Scientist: A histidine sits on a loop just past a helix in our target, a bacterial dinitrogenase iron-molybdenum cofactor biosynthesis domain-containing protein.

The target is: MKAAFAVHNGRLAPVFDTARKLCVVEAEGGRIISEKMYGLSEESPFRRAEQLAALHIDLLVCGAISRMLQNLIEAYGVKLKPFIAGELSEVIQAWLAGTLDHEHFMMPGCCGRRRRGRRDGTGRRRRRQGKIF

The starting nanobody is: QVQLVESGGGLVQPGRSLRLSCAASGYTISTSTIAWYRQAPGKQRELVASITDGGSARYADSVKGRFTISRDNGKNTVYLQMNSLKPEDTAVYYCNVVDIDYWGQGTQVTVSS

Folding the sequences together gives this model.
Amino acid sequence: MKAAFAVHNGRLAPVFDTARKLCVVEAEGGRIISEKMYGLSEESPFRRAEQLAALHIDLLVCGAISRMLQNLIEAYGVKLKPFIAGELSEVIQAWLAGTLDHEHFMMPGCCGRRRRGRRDGTGRRRRRQGKIF
Amino acid sequence: QVQLVESGGGLVQPGRSLRLSCAASGYTISTSTIAWYRQAPGKQRELVASITDGGSARYADSVKGRFTISRDNGKNTVYLQMNSLKPEDTAVYYCNVVDIDYWGQGTQVTVSS
């Protein structure tokens, strides 16, 4: 499985649309097989989506993302995990461990009422994340 | 100095085959993902096929079953075998080294009766 992480200064970039670096991690059975850094195009949203498709990305993990760019990326069959924040290495480890839905990785302010709901029930994770874009 | 030279384009009749080559110099592509794109006049460029350093290939739906991307790391070259060509395959075909976002000049493919 191949996941891409938008990067800014060692952290997940707060906005994907303007991110300049992409960390691509290939993992099997919880182990990193490869980890490579790529430059993201500044030319257009179309080129950004093309780059993800050309790299065989299965999942993009990012902060905020415009609806237009999300639609372009999803048209290539790339899945999205938006509204994630944190230190790059911590986010990658959380992805490997399957703990990216933990509130620790939620972007501040993306779900105002939900930031205070520490006792979030089972089975709500997907609806919680889908409210922002 | 990095160079990518596409070759093998030409004018062919529908139903025929062509094999495109992308030969690299000044850069070793064995650890890189290489992609073929095409752009028809007045249209957006589209991804046709890509091959990873591990040899995994992916294709646009419009060319699946007709086109095959392959690599020969000993020759520092990537190929696109294009079978059962159709008029809608007419375009300039570009090779791209994804890792460094480097493009060749392109080779023209024209499919016309």

Colleague: That is target His56, which faces the binder's CDR2; numbering runs sequentially along each chain. All structures and outcomes here are computed predictions, untested by experiment. Each mutant is built on and compared with the reference, the best design so far.

Scientist: Would the D53F and D101Y mutant be predicted to bind weaker than the reference, or stronger?

Colleague: Much weaker, most likely. Binder Asp53 in CDR2 and Asp101 in CDR3 form salt bridges with target Lys36 and Arg47. Neutral aromatic rings can replace neither, and no reliable pose emerges.

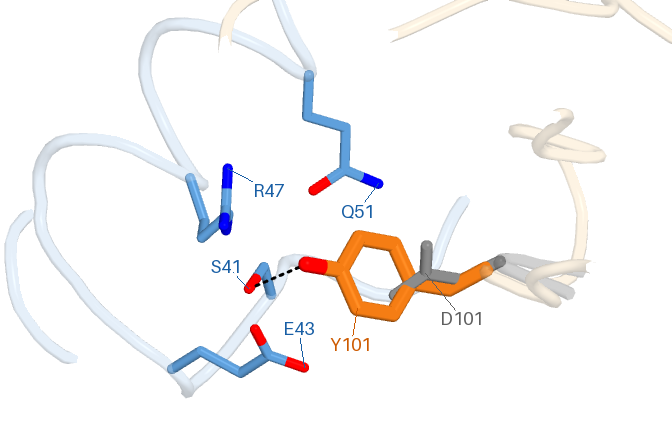
D101Y near target Glu43, Arg47 and Gln51, with the old side chain gray, the new one orange and target residues blue. The close-ups each come from a single predicted structure, whose polar contacts are dashed; some don't hold up in repeat predictions, and the text doesn't count them.

Scientist: Will the modelled target be bound less tightly after R58K and D99E?

Colleague: Yes, far less tightly in the prediction. Binder Arg58 in CDR2 lies against target His56 and pairs with target Asp58, while CDR3's Asp99 rests on target Tyr38. Both charges survive, so shape or reach may matter, but the mutant's placement is uncertain.

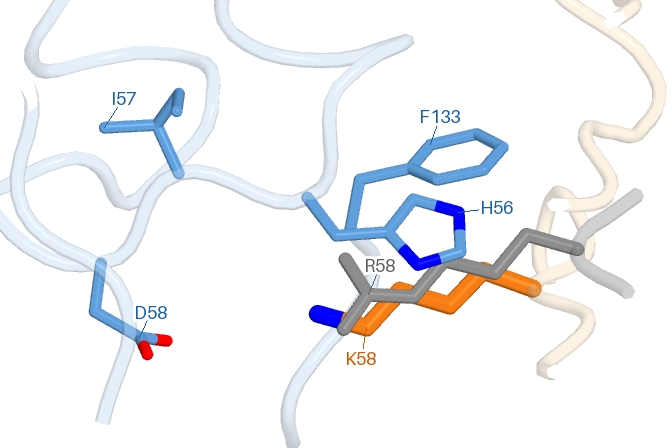
R58K beside target His56 and Asp58.

Scientist: R58I with D99P: keep or toss, on predicted binding?

Colleague: Toss; computed binding worsens greatly. Isoleucine cannot pair with target Asp58, and proline may constrain CDR3 beside target Tyr38. Without a dependable pose, those remain guesses.

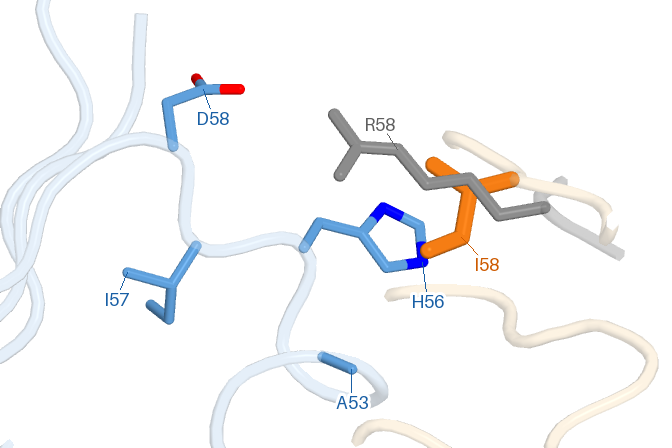
R58I beside target Ala53, His56 and Asp58.

Scientist: Should I expect T31D and R58T to leave binding intact, or change it?

Colleague: Expect a large change for the worse. Binder Thr31 in CDR1 hydrogen-bonds to target Lys36 through its backbone, which aspartate could also do. Threonine lacks the reach and charge for target Asp58, but the model cannot place this mutant confidently.

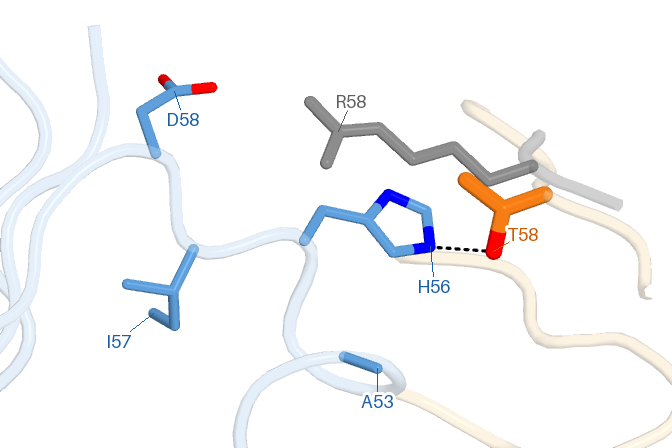
R58T near target His56 and Asp58.

Scientist: Would V98M and D101Q give weaker or stronger predicted binding?

Colleague: Stronger, most likely, so this becomes the reference. In CDR3, Met98 covers target Ala54 and Leu55 as valine did, perhaps more snugly with its longer, flexible chain. Gln101 gives up the salt bridge to target Arg47 and only grazes target Gln51. The framework also shifts: binder Arg45 and Leu47 gain backbone hydrogen bonds to target Arg47 and Glu50, respectively, while Arg45 loses its Glu50 salt bridge and binder Tyr37 and Trp103 lose contacts with Arg47. Neither edit can take sole credit.

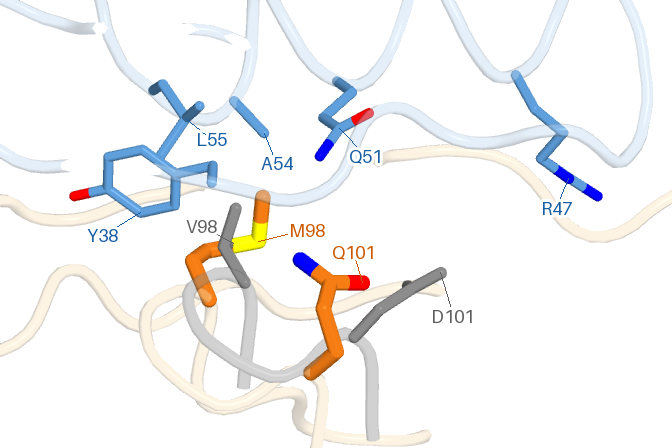
V98M and D101Q with target Arg47, Gln51, Ala54 and Leu55.

Scientist: Is the target predicted to be held less tightly after R58N and D99S?

Colleague: Yes, much less tightly, by prediction. In this reference, binder Asp99 pairs with target Lys36, and binder Arg58 still pairs with target Asp58. Short neutral side chains forfeit both salt bridges, and no convincing pose remains.

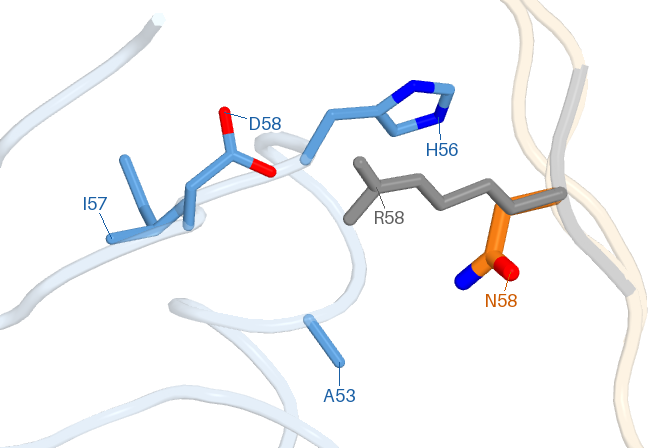
R58N, overlaid on the earlier design's pose, near target His56 and Asp58.

Scientist: T31R and D99N: keep or toss?

Colleague: Toss; predicted binding falls sharply. Both binder positions contact target Lys36. Adding a positive charge and removing a negative one could make that lysine unwelcome, though the complex is too uncertain to show it.

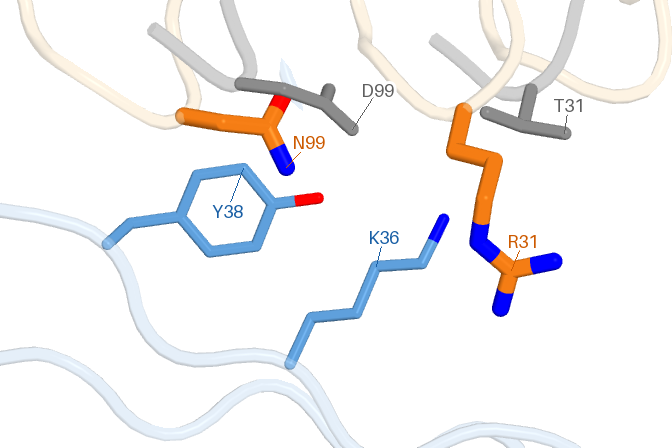
T31R and D99N with target Lys36 and Tyr38.

Scientist: Should I expect T52S and S56R to preserve binding, or change it?

Colleague: Change it for the better, in the model, making this the new reference. In CDR2, Ser52 keeps threonine's packing against target His56 and adds a backbone hydrogen bond. Binder Ser56 only brushed that histidine; Arg56 lies against it, makes another backbone hydrogen bond and pairs with target Asp58. Binder Arg58 leaves those two residues for target Ala53 and the backbone of target Tyr76. The richer network plausibly outweighs binder Tyr37 losing its packing on target Glu50.

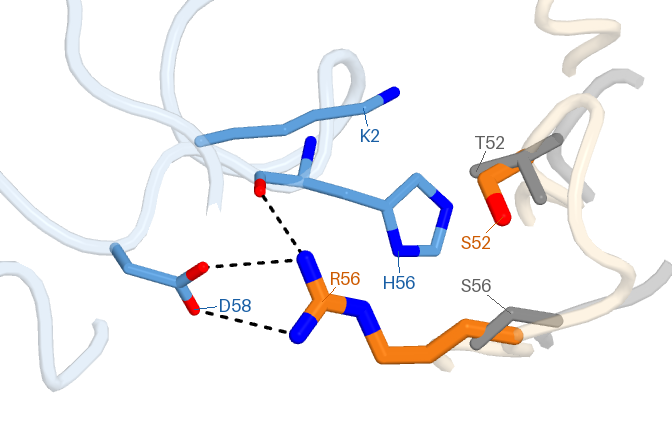
T52S and S56R with target His56 and Asp58.

Scientist: Would the S52R and A57G mutant bind weaker or stronger in the model?

Colleague: Far weaker, most likely. Binder Arg52 still touches target His56 and gains a salt bridge to target Glu26, but loses serine's backbone hydrogen bond and approaches the like-charged target Lys2. Binder Gly57, like alanine, hardly meets His56. Binder Arg56 loses its hydrogen bond and salt bridge, and binder Asp99 its hydrogen bond to target Tyr38, so the new ion pair seems poor compensation.

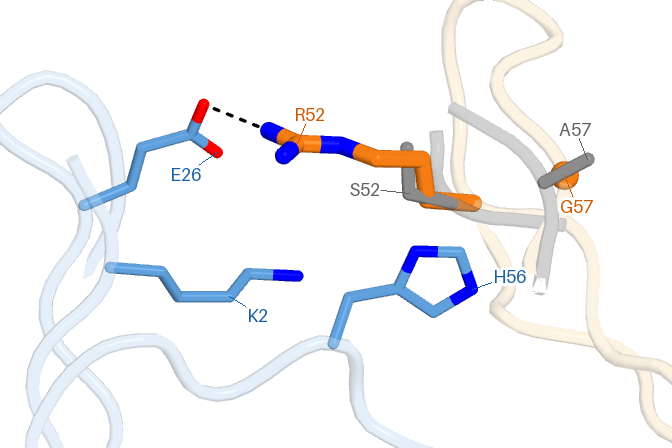
S52R and A57G with target Lys2, Glu26 and His56.

Scientist: Will predicted binding be less tight after D53G and R58P?

Colleague: Yes, the prediction is far less tight. Binder Asp53 now pairs with target Lys2, despite lying near target Glu26. Glycine removes that charge, and proline cannot donate arginine's hydrogen bond to target Tyr76. Both may also disturb CDR2, and no trustworthy pose appears.

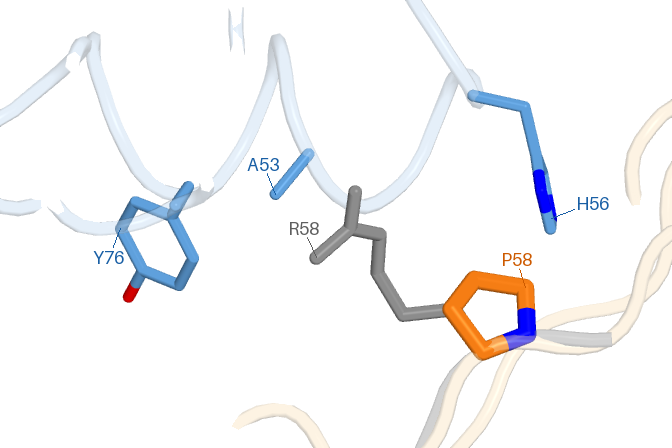
R58P, overlaid on the earlier design's pose, near target Ala53, His56 and Tyr76.

Scientist: S32W with R58I: keep or toss?

Colleague: Toss; modelled binding is much poorer. Trp32 in CDR1 only skims target Lys36, as serine did. Binder Ile58 packs against target Ala53 and His56 but lacks the Tyr76 hydrogen bond. Further away, binder Arg45 loses a salt bridge to target Glu43, and binder Gln101 a hydrogen bond to target Gly39's backbone. Added hydrophobicity apparently cannot replace these polar links.

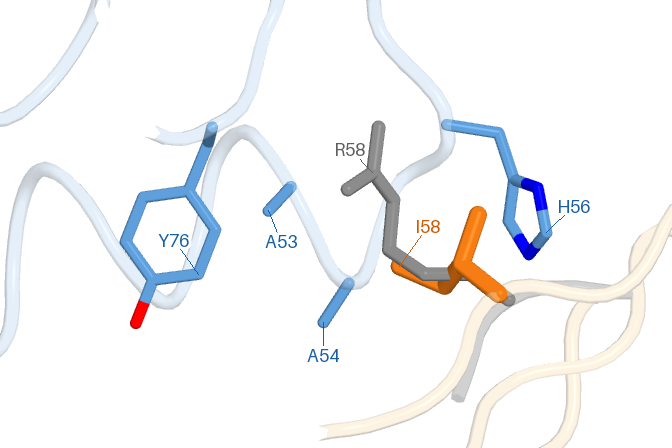
R58I with target Ala53, His56 and Tyr76.

Scientist: Should I expect binding to stay intact with D53K and D99Y?

Colleague: No, expect it to be far worse. Binder Lys53 would face target Lys2 with the same charge. Binder Asp99 nestles against target Lys36 and Tyr38, with a salt bridge to the first and a hydrogen bond to the second, and tyrosine is bulky and neutral. The resulting pose is unreliable.

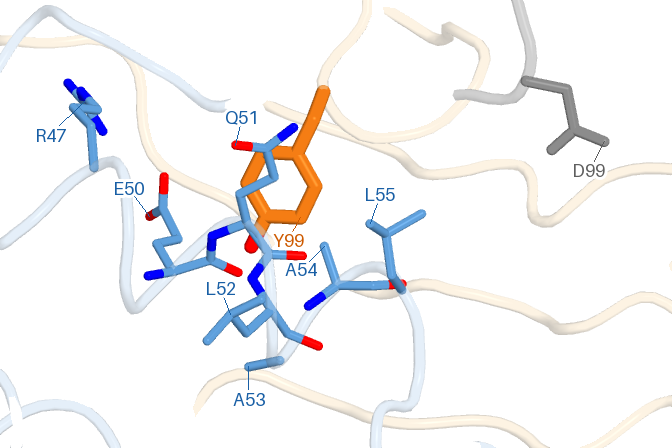
D99Y, overlaid on the earlier design's pose, with target Arg47, Gln51 and Leu55.

Scientist: Would S52G and D99N make the modelled binding weaker, or stronger?

Colleague: Much weaker, most likely. Binder Gly52 retains little contact with target His56, and binder Arg56 also loses its backbone hydrogen bond there. Binder Asn99 still rests on target Tyr38, but without the hydrogen bond or the Lys36 salt bridge. Either loss could matter.

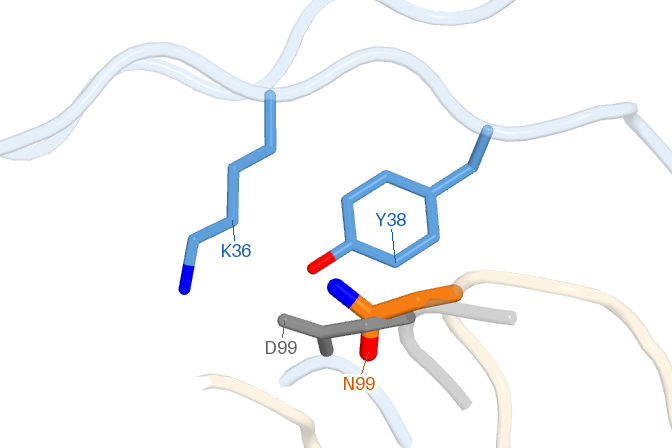
D99N with target Lys36 and Tyr38.

Scientist: Will the target be bound less tightly after T33L and I51R, as computed?

Colleague: Yes, computed binding is far looser, with no credible pose. Thr33 in CDR1 lightly touches target Lys2 and Ala54 through His56, and Ile51 in CDR2 just grazes His56. Such faint contacts don't explain the drop.

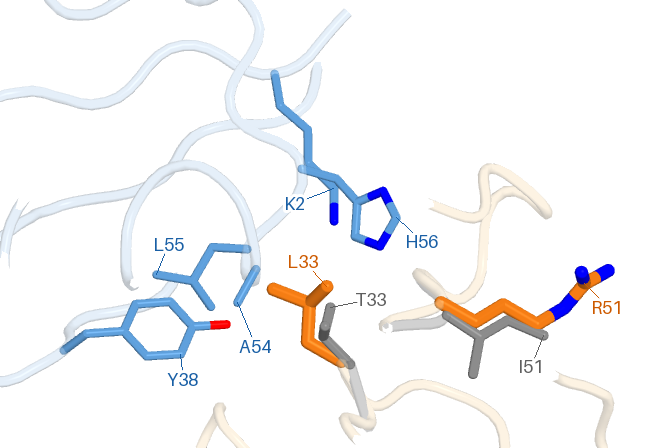
T33L and I51R, overlaid on the earlier design's pose, near target Ala54, Leu55 and His56.

Scientist: R56S and R58K: keep or toss?

Colleague: Toss; predicted binding drops steeply and the pose becomes uncertain. Restoring binder Ser56 removes the partner of target Asp58, and lysine may not reproduce arginine's hold on target Ala53 and Tyr76.

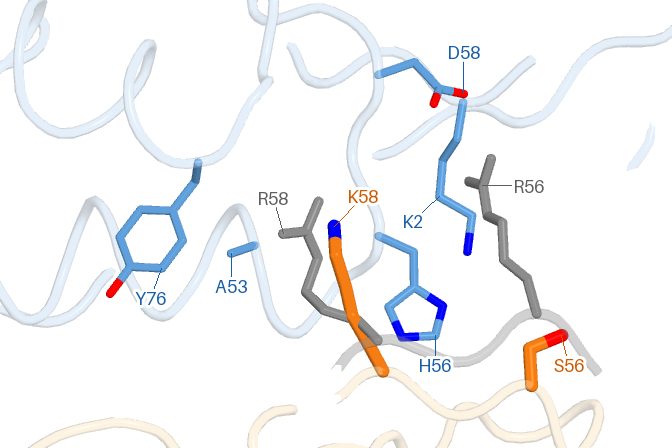
R56S and R58K with target His56, Asp58 and Tyr76.

Scientist: Should I expect S52T and R58F to leave binding intact, or change it?

Colleague: Change it for the worse, by prediction, though less drastically than the other setbacks. Binder Thr52 still packs against target His56, but both it and binder Arg56 lack their backbone hydrogen bonds there. Binder Phe58 lies against target Ala53 and Tyr76 without arginine's hydrogen bond, and binder Asp99 loses its hydrogen bond to target Tyr38. Aromatic packing may soften those losses.

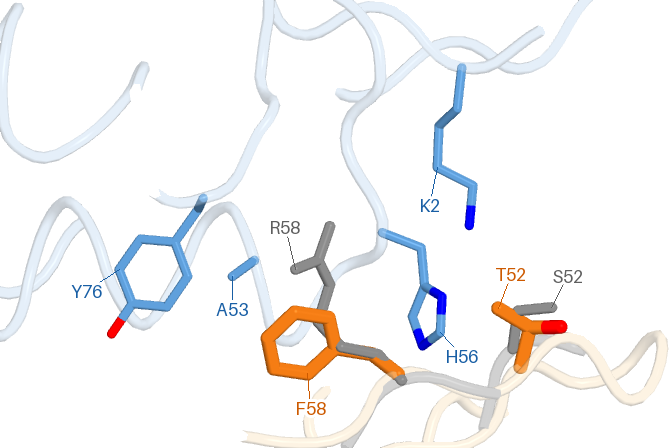
S52T and R58F with target Ala53, His56 and Tyr76.

Scientist: Which design is best overall?

Colleague: The one carrying T52S, S56R, V98M and D101Q. It is predicted to bind far better than the start, with moderate confidence in its interface.

Its sequence is: QVQLVESGGGLVQPGRSLRLSCAASGYTISTSTIAWYRQAPGKQRELVASISDGGRARYADSVKGRFTISRDNGKNTVYLQMNSLKPEDTAVYYCNVMDIQYWGQGTQVTVSS

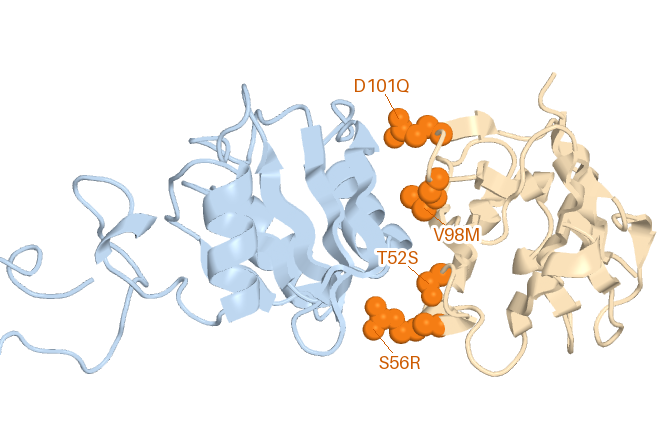
The final complex, with the target pale blue, the binder pale orange and the changed side chains as orange spheres.

Scientist: What does this target want from a binder?

Colleague: The predictions favor surrounding target His56 with hydrogen bonds from binder Ser50, Ser52 and Arg56, the last also pairing with target Asp58. They favor binder Arg58 reaching target Ala53 and Tyr76, and aspartates at binder positions 53 and 99 facing target Lys2 and Lys36. Hydrophobic binder Leu47 and Met98 cover the target helix around Ala54, while neutral Gln101 and framework Arg45 add polar links.

They disfavor replacing binder Arg58 or Asp99, even with the same charge, removing Asp53, or putting arginine or glycine at position 52. Since edits always come in pairs, these single-position preferences are inferences.